The target was the small subunit of exodeoxyribonuclease 7 from Helicobacter.

Target sequence: MQDELFETEKAPPKNAKNAPKKSFEEHVHSLEQAIDRLNDPNLSLKDGMDLYKTAMQELFLAQKLLENAYLEYEKLQTTDKKA

Starting nanobody, numbered sequentially along the chain: QVQLVESGGGSVQAGGSLRLSCAASGNIRGIKIYGWFRQAPGKEREGVAALNAGDGKTYYADSVKGRFTVSLDNAKNTVYLQMNSLKPEDTALYYCAADRQNFPGLWNNDEAYNYWGQGTQVTVSA

This is the structural model for those sequences.
């Protein structure tokens, strides 16, 4: 019962010092906070550009989480040929 | 579905060279970026190099610049990582990754890639 492609389709985490990855809801919350901060009329151009970049990254990563969940669902559908 | 299969890993003495291959198959139209990641025992997975499949722009971690070169053979749908002047700290499991979107500044973030190979081991002895 040897299975080289066995338990992980992504590299398993081996380090103990990483901050946990954000959930989808945490990314959306961070995005919403950044958008609220972008409405500050006293916002400097530099701070506004930094905030915008952060917001766009959060949105992109939230989208990736949804896409990854769909891919995992598809794997379950294609391997759901149980005994 | 996109399948990525790495090959070309092995053992080599410091100062040597290896070329890794990543064969992409399946529904690969629309892939915008290919990335190489590595994970040494007890460390976080880190981005090593990446290539924009559309315009050919390449990205490298500072630790590998000048030593590693990423390239794409469109005819074979195969991404290569040429690794020269290898050091013991390059020892790791190397992964090929791909995604249908290339977001600026996230080439080295493994969360930005949905498709992954299973990895190929590179071991560099002193």
């Amino acid at each position: 019962m040897q299975d080289e492609l066995f338990e992980t389709e992504k590299a398993p985490p081996k380090n103990a010092k990483n901050a946990p990855k954000k959930s989808f809801e945490e990314h959306v919350h961070s995005l919403e906070q950044a958008i609220d901060r972008l409405n500050d009329p006293n916002l400097s151009l530099k701070d506004g550009m930094d905030l915008y970049k952060t917001a766009m990254q959060e949105l992109f990563l939230a989208q990736k989480l949804l896409e990854n969940a769909y891919l995992e669902y598809e794997k379950l559908q294609t391997t759901d040929k149980k005994a | 579905q996109v399948q990525l299969v790495e090959s070309g890993g092995g053992s080599v003495q410091a100062g040597g060279s290896l070329r890794l291959s990543c064969a992409a198959s399946g529904n690969i139209r629309g892939i915008k970026i290919y990335g190489w990641f590595r994970q040494a025992p007890g460390k976080e997975r880190e981005g090593v190099a990446a290539l924009n499949a559309g315009d050919g722009k390449t990205y490298y971690a500072d630790s590998v610049k000048g030593r590693f070169t990423v390239s794409l053979d469109n005819a074979k749908n195969t991404v290569y990582l040429q690794m020269n002047s290898l050091k013991p700290e390059d020892t790791a499991l190397y992964y090929c990754a791909a995604d249908r979107q290339n977001f600026p500044g996230l080439w080295n973030n493994d969360e930005a890639y949905n498709y992954w190979g299973q990895g190929t081991q590179v071991t560099v002895s002193a």

None of the binders described here was made or assayed, and all structures and effects on binding are predictions.

The first mutant carried D99V in the binder's CDR3, where D99 had formed a salt bridge with the target's K64 while lying near the like-charged E67. With this replacement, predicted affinity fell, and the starting design was retained. No reliable pose emerged. Valine cannot pair with lysine, and losing that pairing probably outweighed any relief from repulsion.

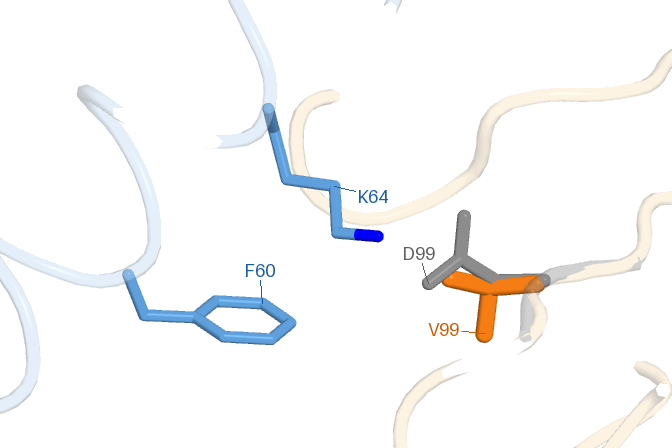
D99V laid onto the earlier pose near the target's F60 and K64, with the old side chain gray, the new one orange and target residues blue. Dashes in these pictures mark polar contacts in a single prediction; the text counts only contacts that most of the models share.

P104I and L106I were introduced together. P104 had grazed the target's Q57, while L106 had rested against Q57, F60 and L61. This mutant was a worse predicted binder than the starting design and could not be placed with confidence. Removing proline may have loosened the loop, or isoleucine's branching may have fitted poorly at 106.

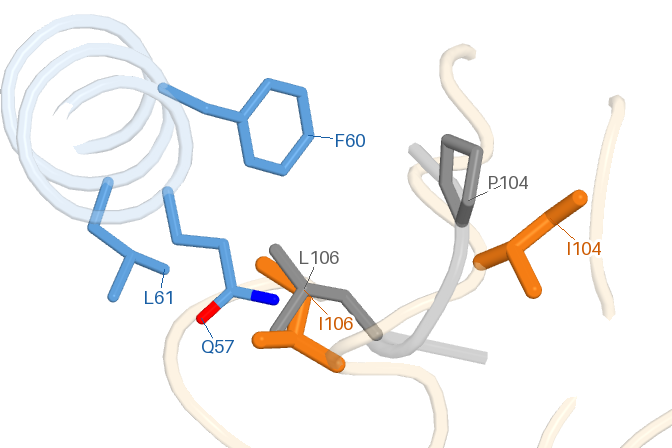
L106I and P104I beside the target's Q57, F60 and L61.

The next mutant combined D99H, A112L and Y115Q, at positions that had contacted the target's K64, F60 and L71, respectively. Swapped into the starting design, these replacements impaired modelled binding and left the pose uncertain. Loss of the acid, crowding at 112 and removal of an aromatic ring were all plausible causes.

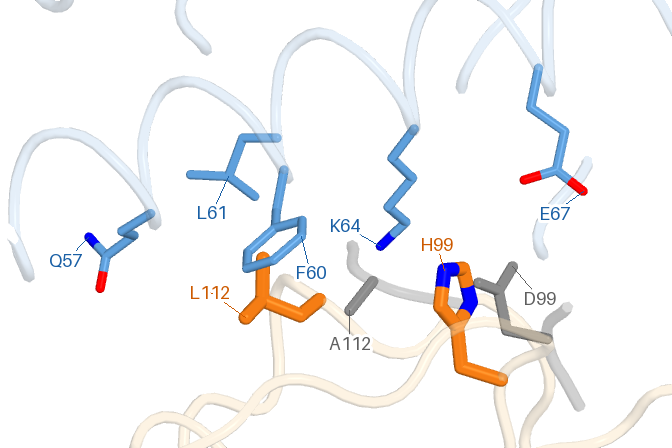
A112L and D99H with the target's Q57, F60, L61, K64 and E67.

L106A and E111F altered the leucine lying on the target's Q57, F60 and L61 and a glutamate lying against its K21. The computed result was weaker binding, without a dependable pose. Alanine would cover less of the hydrophobic patch, and phenylalanine would offer lysine no opposite charge, but the two effects could not be separated.

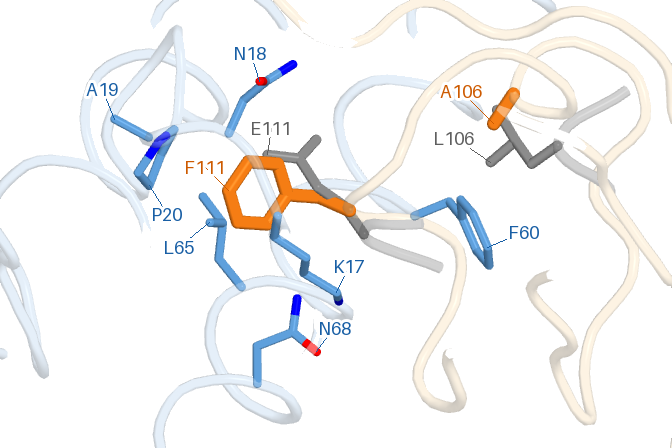
E111F and L106A with the target's K17 to P20, F60, L65 and N68.

Q101I replaced a glutamine that had leaned on the target's F60 and hydrogen-bonded to Q63 and K64. With isoleucine there, predicted affinity held roughly steady, and the replacement was not adopted. In a shifted pose, I101 still met F60, and the backbone of the binder's P104 gained a hydrogen bond to the target's Q57. The glutamine's hydrogen bonds therefore seemed dispensable.

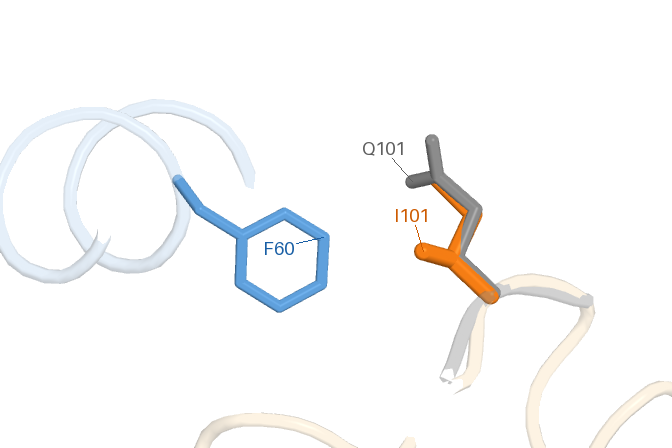
Q101I beside the target's F60, with the old binder laid onto the new pose.

N109T changed an asparagine that had only brushed the target's L61. The mutant was predicted to bind about as well as the starting design, which remained in place. The pose moved and T109 made no persistent contact, suggesting that the asparagine had contributed little.

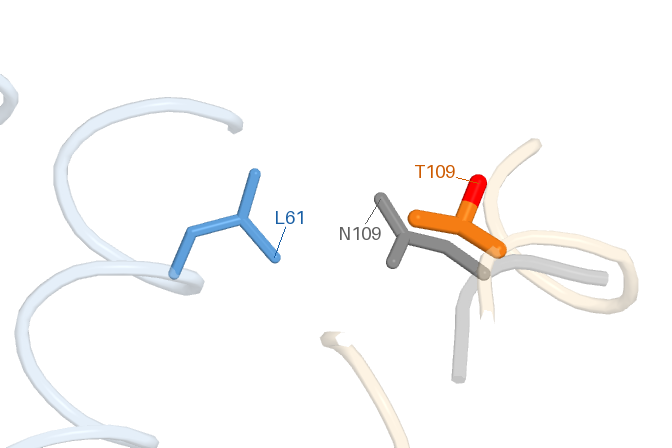
N109T near the target's L61.

D99N was then paired with F103R, altering both the partner of the target's K64 and a ring that had lain across M56, Q57 and F60. Together they reduced modelled binding, and no trustworthy pose was found. Either could have been responsible, since asparagine lacks the charge for a salt bridge and arginine brings charge to a largely nonpolar patch.

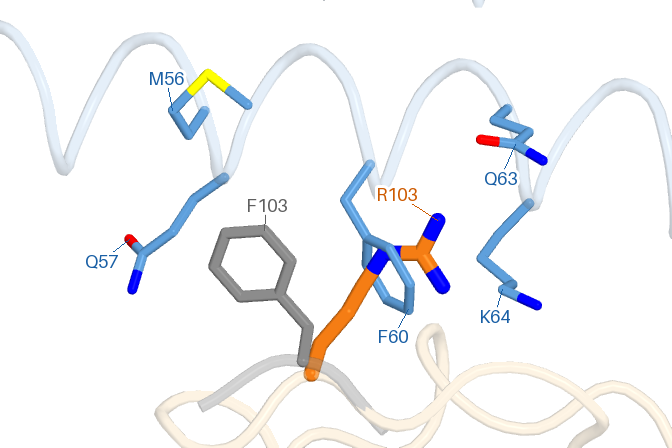
F103R laid onto the earlier pose, with the target's M56, Q57, F60, Q63 and K64.

N102Y replaced a CDR3 asparagine that had no lasting contact with the target. The outcome was stronger predicted binding, and this mutant became the best design so far. The pose shifted, Y102 lightly touched the target's F60, and the binder's P104 backbone bonded to the target's Q57. That bond had also appeared with Q101I without benefit, so the contacts explained the gain only weakly.

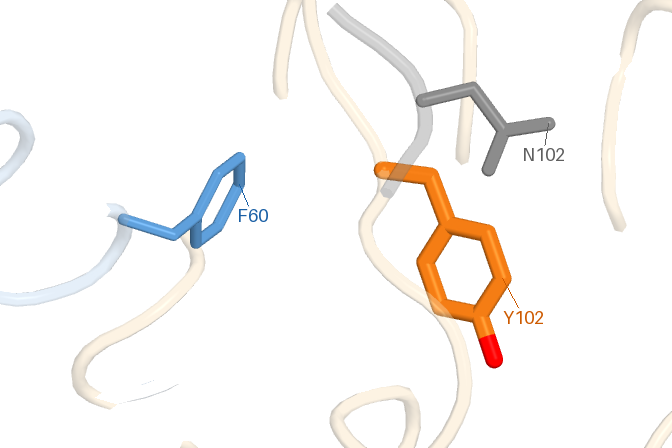
N102Y beside the target's F60.

On this background, Q101A, Y102D and P104N were combined. Q101 and Y102 had touched the target's F60, and P104 had made the backbone bond to Q57. With all three, predicted affinity dropped sharply and no credible pose remained. The mutant had lost nonpolar surface near F60 along with a proline that may have shaped the loop, so no single cause could be assigned.

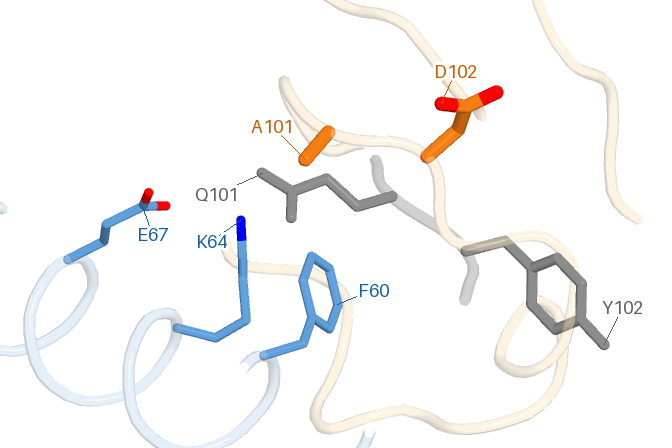
Q101A and Y102D with the target's F60, K64 and E67.

A112F enlarged an alanine that had sat in light contact with the target's F60, L61 and K64. The mutant was a poorer predicted binder than the best design so far, and its pose was unresolved. A phenyl ring probably needed more room than the site offered.

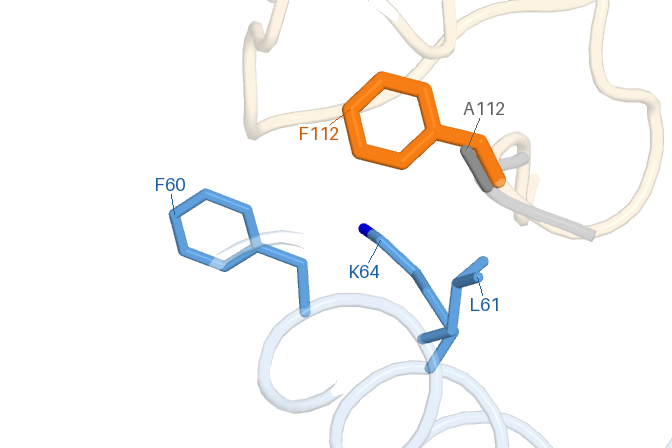
A112F among the target's F60, L61 and K64.

A112N put a polar amide in place of the same alanine, again beside the target's F60, L61 and K64. In the best design so far, it severely impaired computed binding and gave no reliable pose. Asparagine is smaller than phenylalanine yet fared worse, suggesting that burying a polar group added to the cost of bulk.

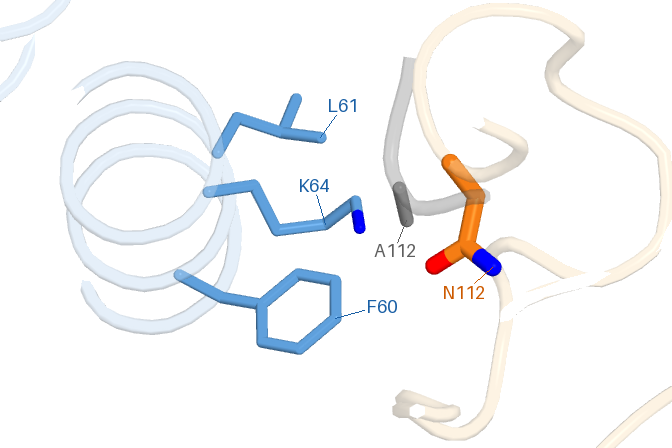
A112N among the target's F60, L61 and K64.

P104A, G105A and N109Y came next. The P104 backbone had bonded to the target's Q57, G105 had skimmed that residue, and N109 had skimmed L61. Predicted binding was weaker, and the binder's position was uncertain. Proline and glycine may have supported a turn that alanines could not, although the bulky tyrosine might equally have interfered.

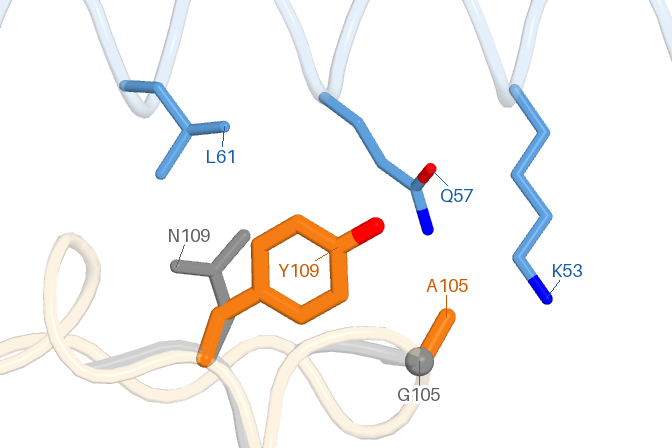
N109Y and G105A laid onto the earlier pose, with the target's K53, Q57 and L61.

Q101D returned to the glutamine resting on the target's F60. With aspartate there, predicted affinity rose, and the replacement joined N102Y in the best design so far. D101 kept the F60 contact and formed a salt bridge with the target's K64, despite lying near E67. Because isoleucine had been neutral in the starting design, the added charge was the likely benefit.

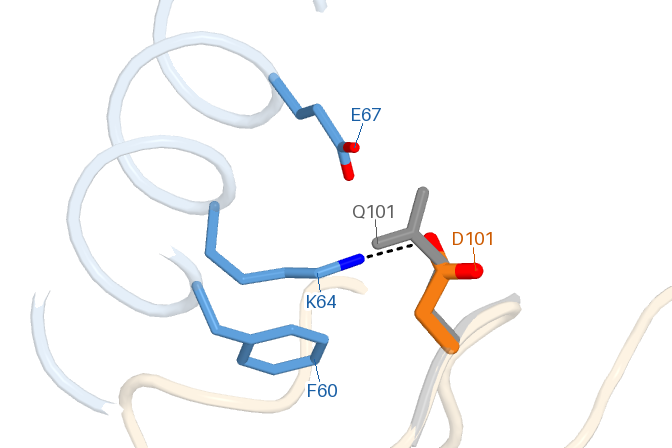
Q101D with the target's F60, K64 and E67.

E111D and Y113W addressed the target's loop region. E111 had lain against K21 and hydrogen-bonded to the backbone of K21 and K22, while the Y113 backbone had bonded to K17. The mutant was a better predicted binder than the best design so far, and both replacements were kept. D111 now rested on P20 and still bonded to the K21 backbone, and W113 preserved the K17 bond. Hydrogen bonds from the binder's R45 and P104 to the target's N18 and Q57, respectively, disappeared. The shorter acid or larger ring may have seated the loop better, but the contacts did not clearly account for the gain.

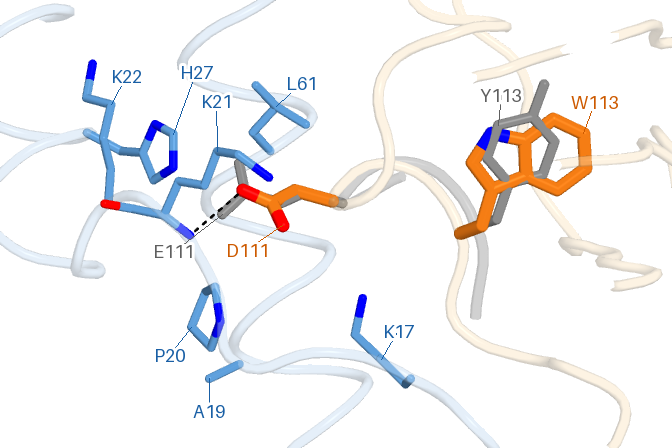
E111D and Y113W with the target's K17, A19 to K22, H27 and L61.

N52D altered a CDR2 asparagine that had made no stable contact with the target. Introduced into the best design so far, it strengthened modelled binding and was carried forward. D52 likewise made no steady contact, although the binder's D101 no longer lay close to the target's E67. The effect was presumably indirect, perhaps a small adjustment of the loops or longer-range electrostatics.

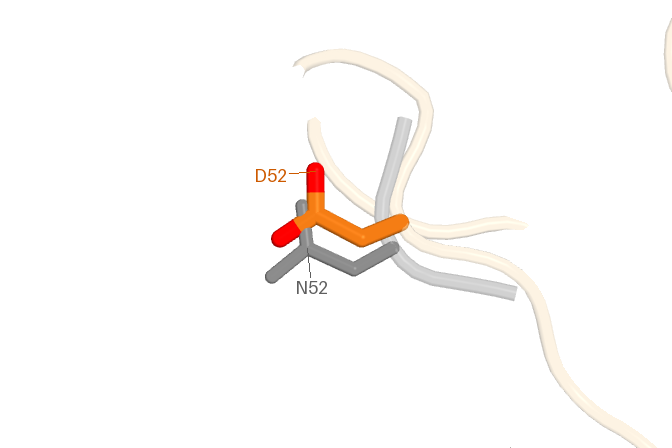
N52D, with no target residue close enough to be drawn.

F103M, D110E and Y115F were made together. F103 had covered the target's K53, M56, Q57 and F60, D110 had hydrogen-bonded to N18, and Y115 had rested on L71. Predicted binding improved, and all three were retained. M103 kept those contacts apart from K53, F115 stayed on L71, and E110 added a salt bridge with K21 to the N18 bond. The binder's N114 lost a hydrogen bond to the target's K17. Glutamate's longer reach offered a plausible explanation, though no mutant isolated it.

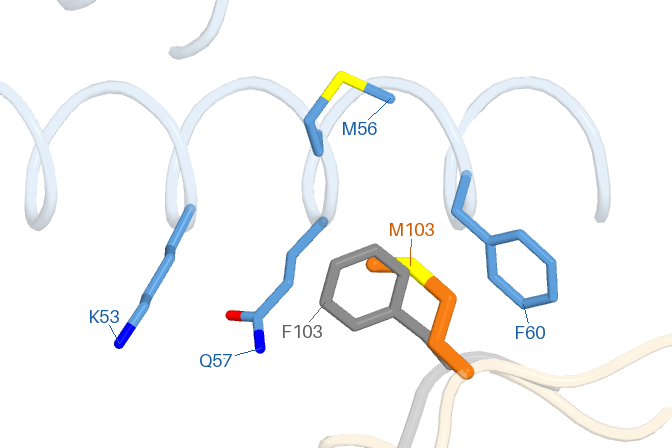
F103M against the target's K53, M56, Q57 and F60.

This mutant was the best design overall, carrying N52D, Q101D, N102Y, F103M, D110E, E111D, Y113W and Y115F. It was predicted to bind far better than the starting nanobody, with a confidently modelled interface.

Final sequence: QVQLVESGGGSVQAGGSLRLSCAASGNIRGIKIYGWFRQAPGKEREGVAALDAGDGKTYYADSVKGRFTVSLDNAKNTVYLQMNSLKPEDTALYYCAADRDYMPGLWNNEDAWNFWGQGTQVTVSA

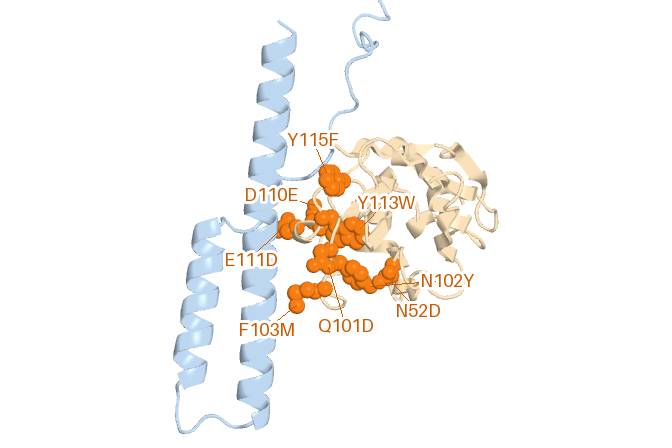
The final complex, with the target pale blue, the binder pale orange and side chains that differ from the start shown as orange spheres.

Overall, the predictions favored a CDR3 that covered the target's helical face with nonpolar side chains: methionine or phenylalanine at 103 and leucine at 106 around M56, Q57, F60 and L61, and an aromatic ring at 115 on L71. Tyrosine was preferred to asparagine at 102. Near the target's K64 they favored aspartate at 99 and 101, although only D99 retained its salt bridge in the final model. Aspartate also helped at 52, without direct contact.

Along the target's lysine-rich loop, the favored design placed acids at 110 and 111 near N18, P20 and K21, with tryptophan at 113 bonding through its backbone to K17. The binder's N114 reached the target's N15, K64 and N68, while framework residues R45, Y95 and W116 to Q118 engaged the target's K14 to N18.

The clearest changes to avoid were removing the charge at 99 and placing a bulky or polar residue at 112. Replacing P104, G105 or L106, or putting arginine at 103, also accompanied weaker predicted binding, but only in combinations, so those cautions were less certain.